# A minibinder against a Bifidobacterium transposase family protein

The target was a transposase family protein from Bifidobacterium, or possibly one domain of it.

Target sequence: MIEKVNETARLGIESSAFDGRVLLGLDRLGLNPVSQRHVTAGSRAGVWLIGCEPADDAARYCRDCGAMGRVRSSWRRRFAHTPVGQHAVHLMVRVRRYECASCARSWTDDLTRIADEGRRLTAAAVWWAAAEVVLKSKSVCVLSS

Starting binder sequence: QKYSLEELYKYEDVMSKEEIEEIYSILKEKFGEEKGFLIFYNILEYLVNGDDEAYERYTKAAQ

Co-folded model of the target and the binder:
Amino acid sequence: MIEKVNETARLGIESSAFDGRVLLGLDRLGLNPVSQRHVTAGSRAGVWLIGCEPADDAARYCRDCGAMGRVRSSWRRRFAHTPVGQHAVHLMVRVRRYECASCARSWTDDLTRIADEGRRLTAAAVWWAAAEVVLKSKSVCVLSS
Amino acid sequence: QKYSLEELYKYEDVMSKEEIEEIYSILKEKFGEEKGFLIFYNILEYLVNGDDEAYERYTKAAQ
Repeated sequence: MIEKVNETARLGIESSAFDGRVLLGLDRLGLNPVSQRHVTAGSRAGVWLIGCEPADDAARYCRDCGAMGRVRSSWRRRFAHTPVGQHAVHLMVRVRRYECASCARSWTDDLTRIADEGRRLTAAAVWWAAAEVVLKSKSVCVLSS
Repeated sequence: QKYSLEELYKYEDVMSKEEIEEIYSILKEKFGEEKGFLIFYNILEYLVNGDDEAYERYTKAAQ
């Protein structure tokens, strides 16, 4: 009895921690969440900021020669994303610039899965807004008809 | 306050002009120009600024 408890404790059942990546749709964006915090401003409810990094190691390799790129610089991009549980969510995405050690070609992480060029809203959030508009229009029809 | 498509163009760094026009046309057809603007503007304020009062405003306006 006590040895069964010790055996279970020694085995350390590694249940997966709650995986917010799937719930936030970050797996589909190729992102790993690495932090979260709540940011409030005045009387507003504020925003949940999710720190993210690109998940795809393939982006580190030069397209021309296949050598691994060196990270030469990085910065963060902030995107408004889909709300979760009616809380506004923003993604703070690390973007890396690479340089091939072999052929000196440079490139950056590809953000096209996240958002259209130059936009502050993720593609998913644009679709969320469109769906919210459609839903509100249908909700009026369903209730009134 | 001006309730028009031109006021929504200040969100062009959030989504494209074409997306703004398309979404607004749906709202304008269903709710009229003024109410459609208020709904869309407050959806964007909710997403971009996390303004829970904006969520309440557009939800109420769409009723």

All structures and binding effects described here were predicted by computation, not measured in a laboratory.

## Helices 2 and 3 of the binder

The first candidate carried I23L, in binder helix 2, and was predicted to bind more tightly than the starting design. Both side chains lay against the target's helical residues A130 and V133. Elsewhere, binder F40 gained contact with target V133 and binder I43 with target E132, while binder V14 lost a backbone hydrogen bond to target L121. An unfavorable approach between binder E19 and target D116, both acidic, also disappeared. Leucine's different branching may have let the helices settle together better. This design became the incumbent, the best so far and the basis for further changes.

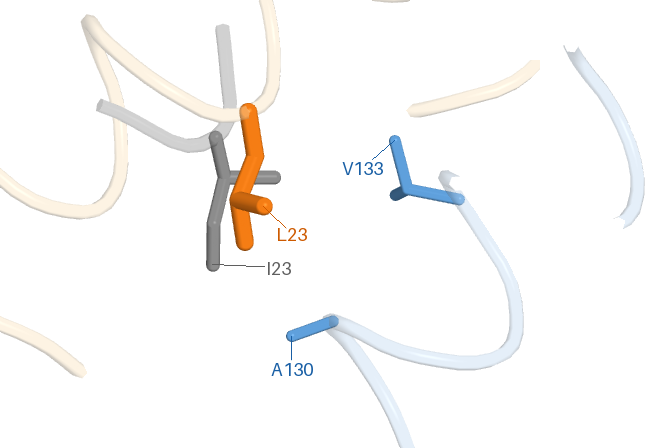
I23L beside target A130 and V133, with the old side chain in gray, the new one in orange and target residues in blue. Here and below, any dashes link polar atoms that lie close in one sampled model; only those that persist from model to model count as bonds in the text.

The L27K candidate, also changed in helix 2, was predicted to be a far weaker binder than the incumbent. Leucine had rested on target V133, whereas the lysine variant could not be placed reliably on the target. A charged group was plausibly a poor replacement at this nonpolar contact.

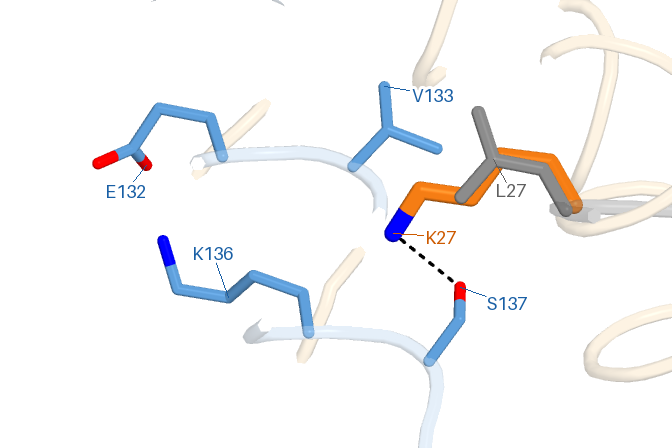
L27K with target E132, V133, K136 and S137.

Predicted binding after N49P, in helix 3, was much weaker. The asparagine had only grazed V47 on a target strand, yet the proline variant had no dependable bound arrangement. Proline lacks an amide hydrogen and restricts the backbone, so it may have distorted the end of the helix.

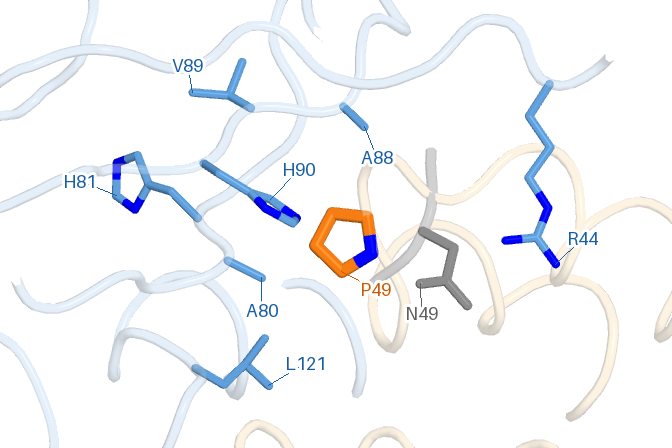
N49P, laid onto the earlier design's pose, with target R44, A80, H81, A88, V89, H90 and L121.

The L47A candidate was judged far worse in computed binding. This helix 3 leucine had nestled against target P83, L121 and W128, a hydrophobic patch formed by two loops and a helix. With alanine the binder's position became uncertain, probably because a methyl group could not span the patch.

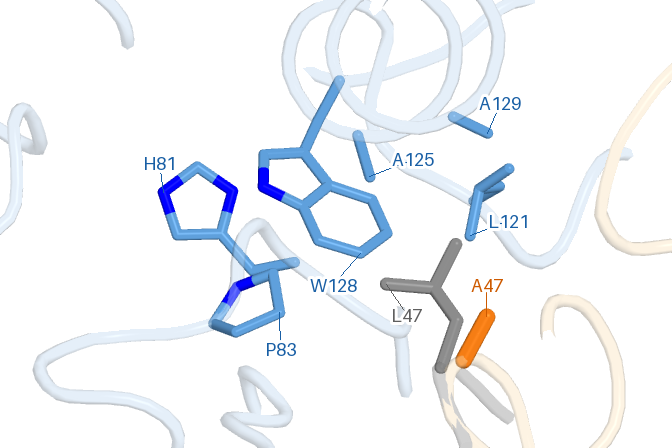
L47A, laid onto the earlier design's pose, with target H81, P83, L121, A125, W128 and A129.

After K30H, in helix 2, the binder was expected to bind more loosely. Histidine touched target S137 just as lysine had, so the contacts did not explain the loss.

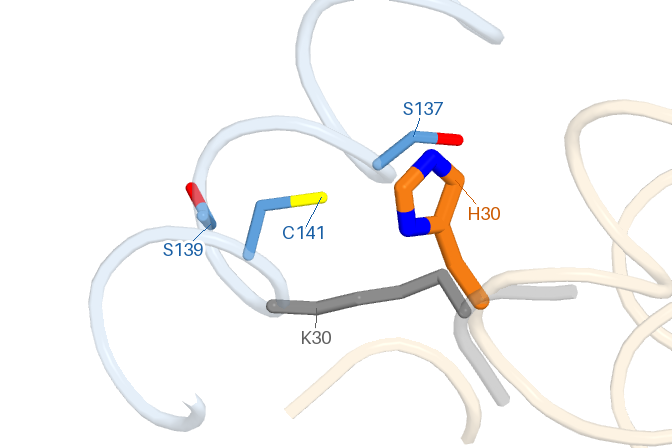
K30H with target S137, S139 and C141.

The E45R candidate was predicted to be neither stronger nor weaker than the incumbent, which was retained. Neither residue at this helix 3 position made lasting contact with the target, which probably explained why reversing the charge mattered so little.

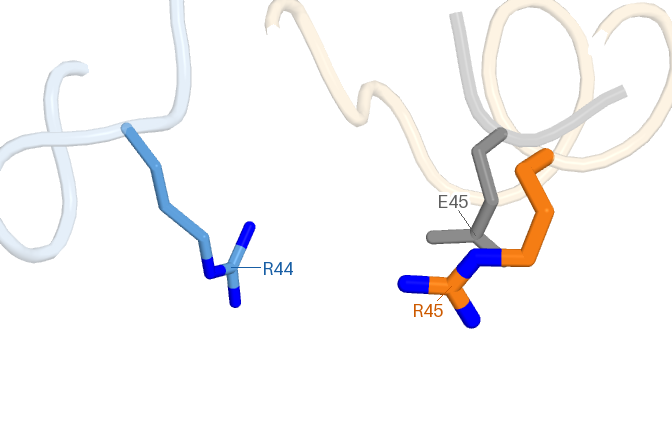
E45R with target R44.

Modelled binding after K30L was weaker. Lysine had lain against target S137, but the leucine variant's placement was too uncertain for its contacts to be read. Together with the histidine result, this suggested that the position suited a long, flexible, positively charged side chain.

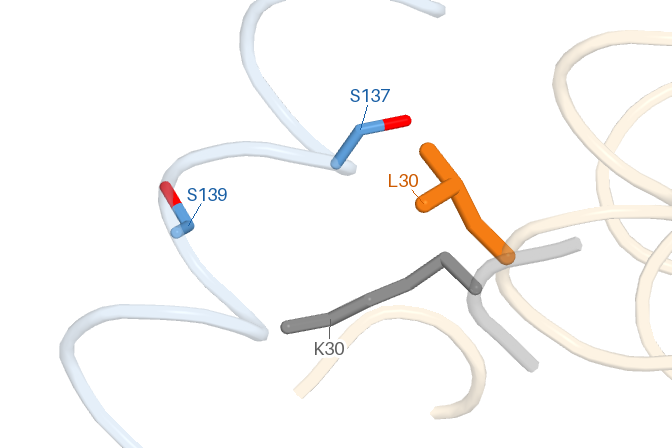
K30L with target S137 and S139.

## Helix 1, the hydrophobic patch and the flanks

The E12K candidate, changed in binder helix 1, was judged worse in predicted binding. Glutamate had brushed target R119, whereas lysine made no persistent contact, and neighboring binder D13 stopped packing against target R120. A positive charge may have been unwelcome near this arginine-bearing loop.

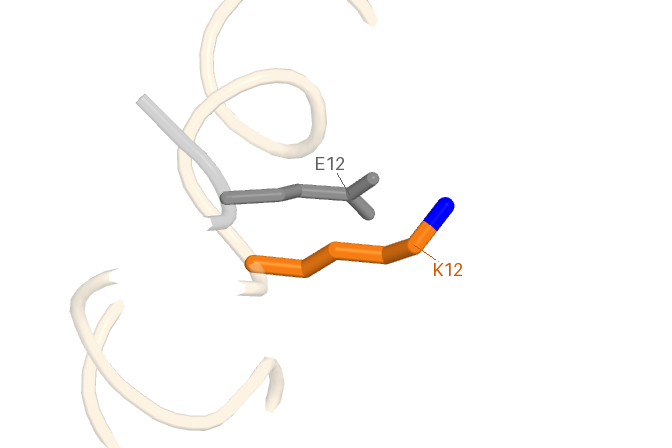
E12K, with no target residue close enough to be drawn.

After L47S, the binder was predicted to hold the target more loosely. Serine made a backbone hydrogen bond to H90 on a target strand, but leucine's contacts with target P83, L121 and W128 were gone. As with alanine, a small side chain apparently left the patch uncovered, although the contacts did not show why serine fared less badly.

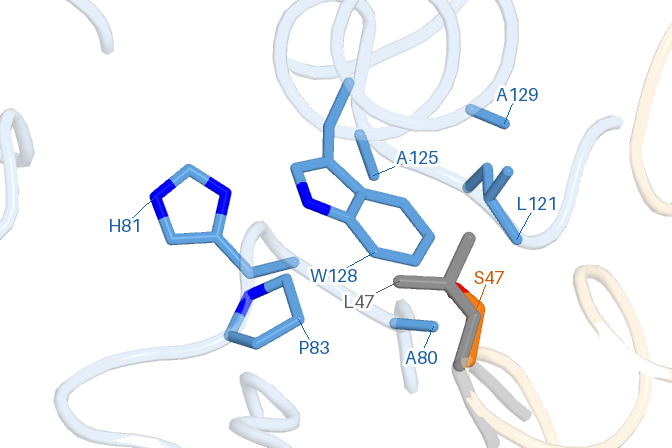
L47S with target A80, H81, P83, L121, A125, W128 and A129.

The L27F candidate was predicted to be much the weaker binder. Leucine's contact with target V133 gave way to a complex with no trustworthy arrangement. Since both lysine and phenylalanine had fared poorly, the site seemed to require leucine's shape as well as its nonpolar character.

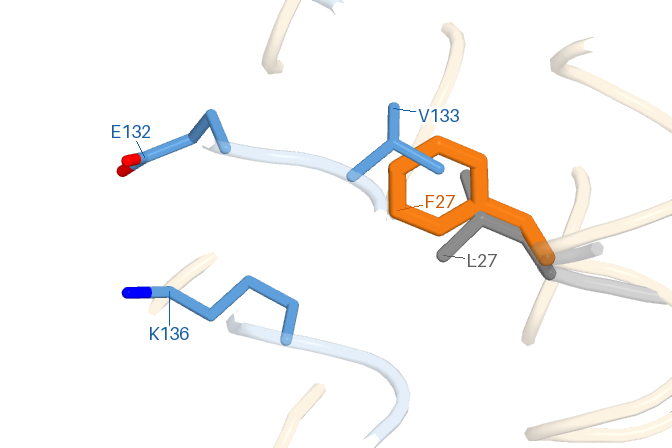
L27F, laid onto the earlier design's pose, with target E132, V133 and K136.

Computed binding after A62K, in helix 4, was weaker. Alanine had sat against target K136, while lysine only skimmed that residue and target E132. Binder L23 and F40 lost target V133, binder Y46 lost target W128, and binder E19 again approached the like-charged target D116. New contacts from binder K30 to the backbone of target V134, and from binder I43 to target W128, evidently did not compensate. A long, positive side chain beside a target lysine may have shifted the whole interface.

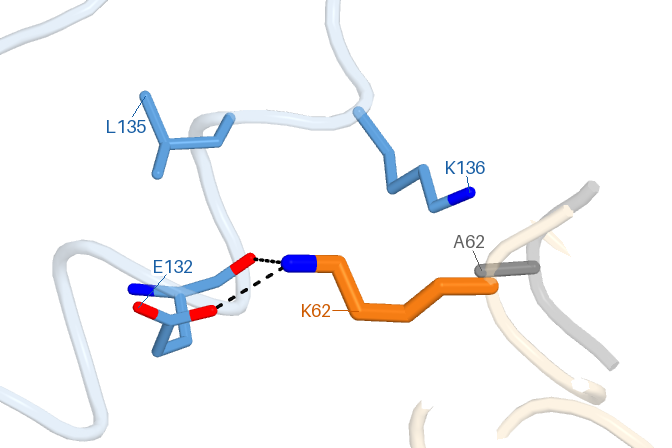
A62K with target E132, L135 and K136.

The S16L candidate, changed in the loop after helix 1, was judged worse in modelled binding. Leucine pressed against target R119, which serine had scarcely reached, and binder V14 gained contact with target R120. These added contacts did not account for the decline. Serine often caps the start of a helix, and that role may have been lost.

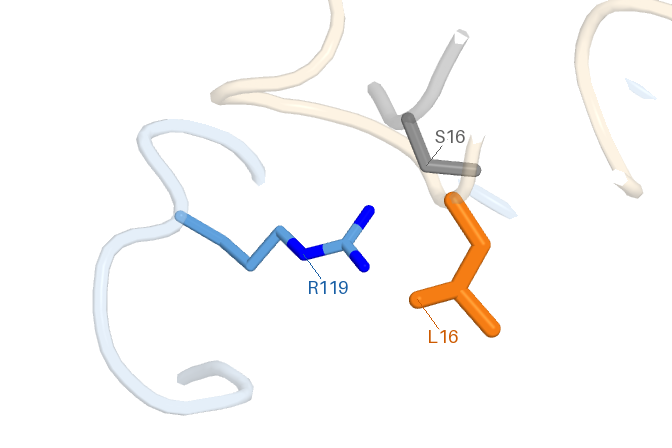
S16L with target R119.

## Around target Q86, K136 and R120

After Y46F, in helix 3, the binder was expected to bind far more tightly. Tyrosine had lain against target P83 and W128 and formed a hydrogen bond to the backbone of target Q86. Phenylalanine gave up that bond, kept both packing partners, and also settled against target Q86, H87 and A88. Removing the hydroxyl probably let the ring seat more closely, a fit worth more here than the hydrogen bond. This candidate, carrying I23L and Y46F, became the incumbent.

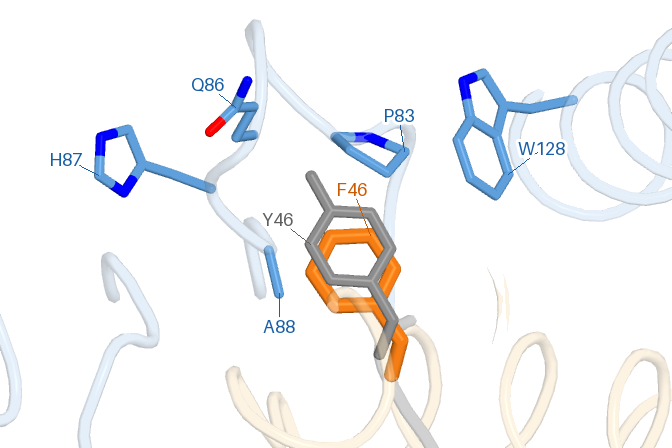
Y46F with target P83, Q86, H87, A88 and W128.

The Y55Q candidate, changed in helix 4, was predicted to bind about as well as the incumbent and was not adopted. Glutamine made only glancing contact with target Q86, where tyrosine had packed. Binder D52 gained contact with target A45, while binder F46 lost target H87. Either these shifts offset each other or the tyrosine ring had contributed little.

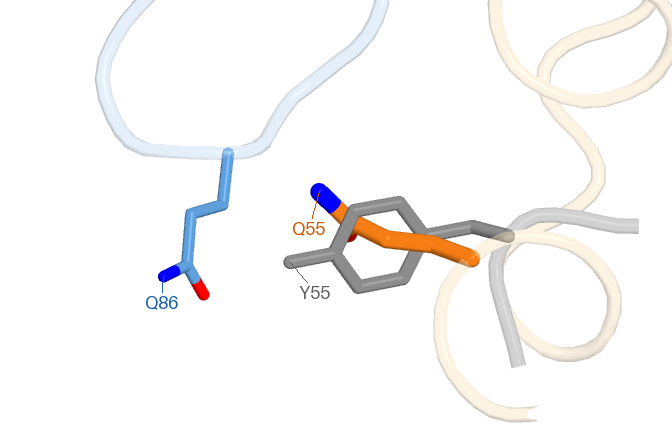
Y55Q with target Q86.

Predicted binding after D13Q, in helix 1, was weaker. Both residues formed a backbone-to-backbone hydrogen bond with target R120, but only aspartate also packed against it and made a salt bridge. Neutral glutamine could not supply that charge pairing, which was the likely cause of the loss.

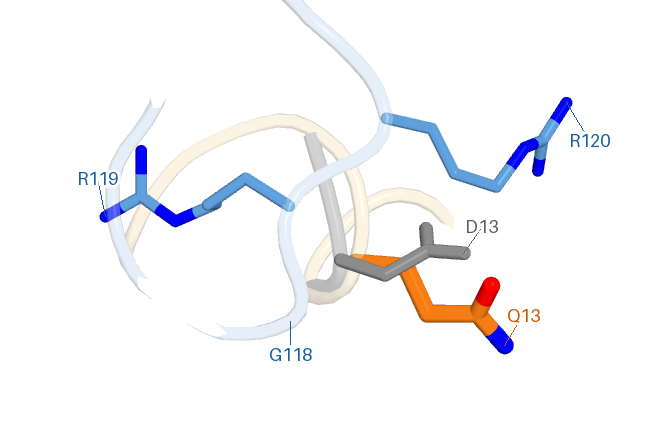
D13Q with target G118, R119 and R120.

The T59I candidate, changed in helix 4, was judged far worse in computed binding. Threonine had lightly touched target K136, and isoleucine had no consistent partner. The larger differences lay elsewhere: binder F40 lost target V133, and binder I43 and Y58 both lost their packing against target E132. The bulkier, nonpolar residue may have disturbed how the binder's helices met the target helix.

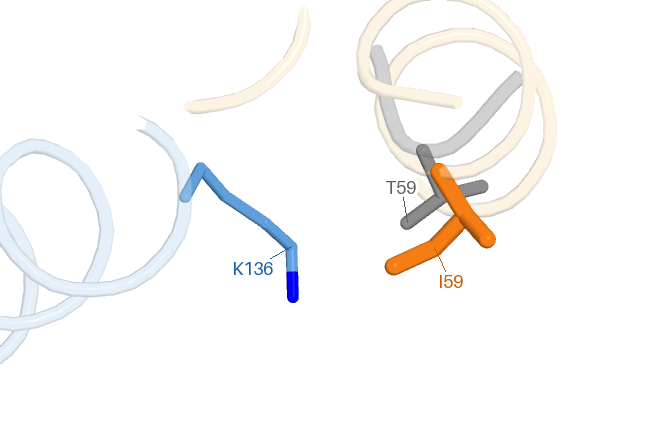
T59I with target K136.

After V48L, in helix 3, the binder was predicted to bind more tightly. Valine had engaged the target through a backbone hydrogen bond to H90, whereas leucine lay against target R120 and L121. Binder E12 gained a backbone hydrogen bond to target R119 and binder D52 reached target A45, although binder F40 lost target V133 and binder F46 lost target H87. The longer side chain probably extended the hydrophobic contact made by its neighbor, binder L47. V48L joined I23L and Y46F in the new incumbent.

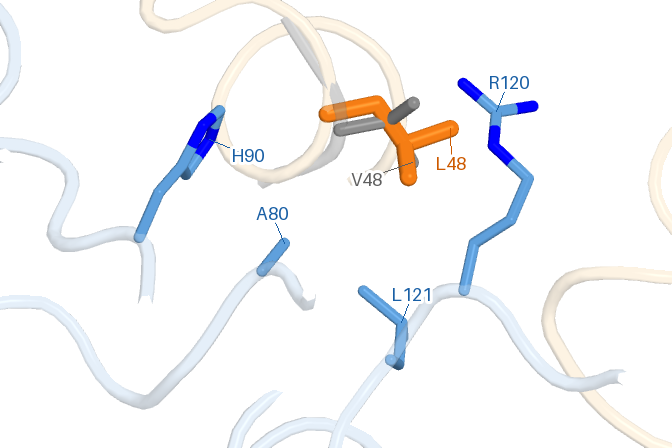
V48L with target A80, H90, R120 and L121.

## The contacts at binder positions 47 and 27

The L47V candidate was predicted to be a far weaker binder than this incumbent. Valine kept target P83 and W128 and the backbone hydrogen bond to target H90, but no longer reached target L121. Binder E12 also lost its bond to target R119. Binder E19 gained a salt bridge with that arginine, and binder F40 and I43 met target V133, without making up the difference. Taken with alanine and serine, valine suggested that the patch needed leucine's full reach.

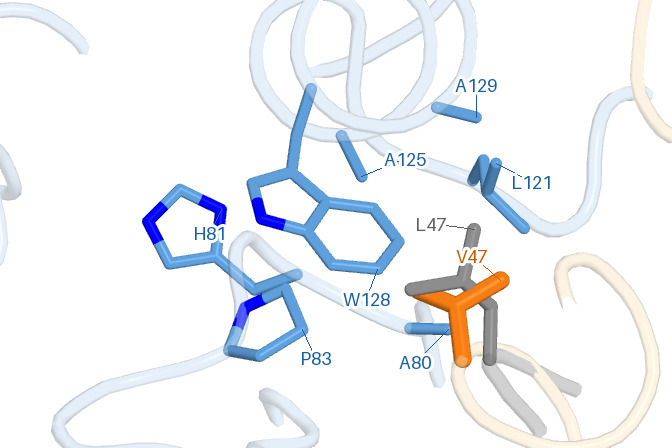
L47V with target A80, H81, P83, L121, A125, W128 and A129.

Modelled binding after L27K, now made on the updated incumbent, was again much weaker. This time lysine could be placed: it touched target V133, as leucine had, and formed a hydrogen bond to its backbone. However, binder I26 lost target V133, binder Y58 lost its packing against target E132, and binder E12 lost its bond to target R119. The new hydrogen bond apparently could not replace leucine's nonpolar fit.

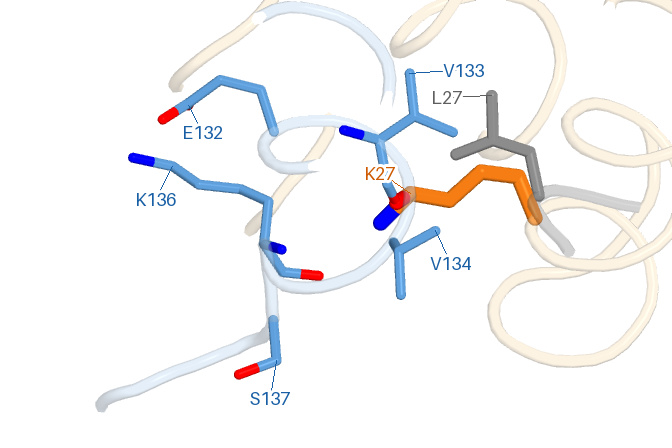
L27K with target E132, V133, V134, K136 and S137.

## The interface as a whole

The best design combined I23L, Y46F and V48L. It was predicted to bind far better than the starting design, and its interface was modelled with confidence.

Final binder sequence: QKYSLEELYKYEDVMSKEEIEELYSILKEKFGEEKGFLIFYNILEFLLNGDDEAYERYTKAAQ

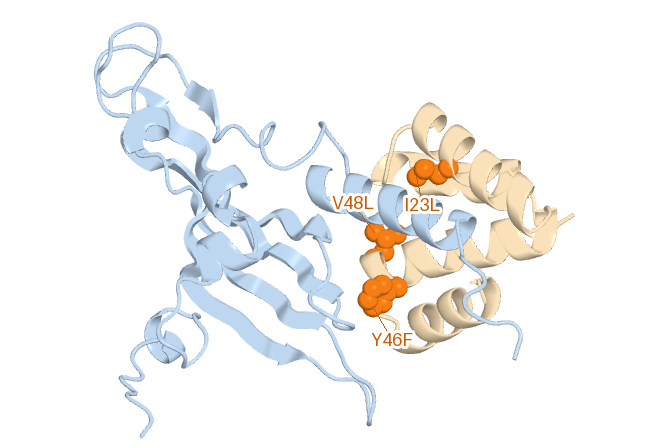
The whole final complex, with the target in pale blue, the binder in pale orange and the side chains that differ from the start as orange spheres.

The predictions favored a closely fitted hydrophobic center on binder helix 3: phenylalanine at 46 against target P83, Q86 and W128, leucine at 47 spanning target P83, L121 and W128, and leucine at 48 against target R120 and L121. On helix 2, they favored leucine at 23, against target A130 and V133, and at 27, against target V133.

Around these contacts, the predictions preferred acidic residues at binder positions 12 and 13, facing target R119 and R120, and lysine at 30 beside target S137. They also favored keeping the small binder residues S16, T59 and A62. Binder positions 45 and 55 each tolerated the one change tried.

The changes to avoid, according to the predictions, were shorter side chains at binder position 47, lysine or an aromatic ring at 27, proline at 49, added positive charge at 12 or 62, and bulkier nonpolar residues at 16 or 59. An extra contact or hydrogen bond did not ensure better predicted binding, and every improvement came from a modest adjustment to the shape of an already hydrophobic side chain.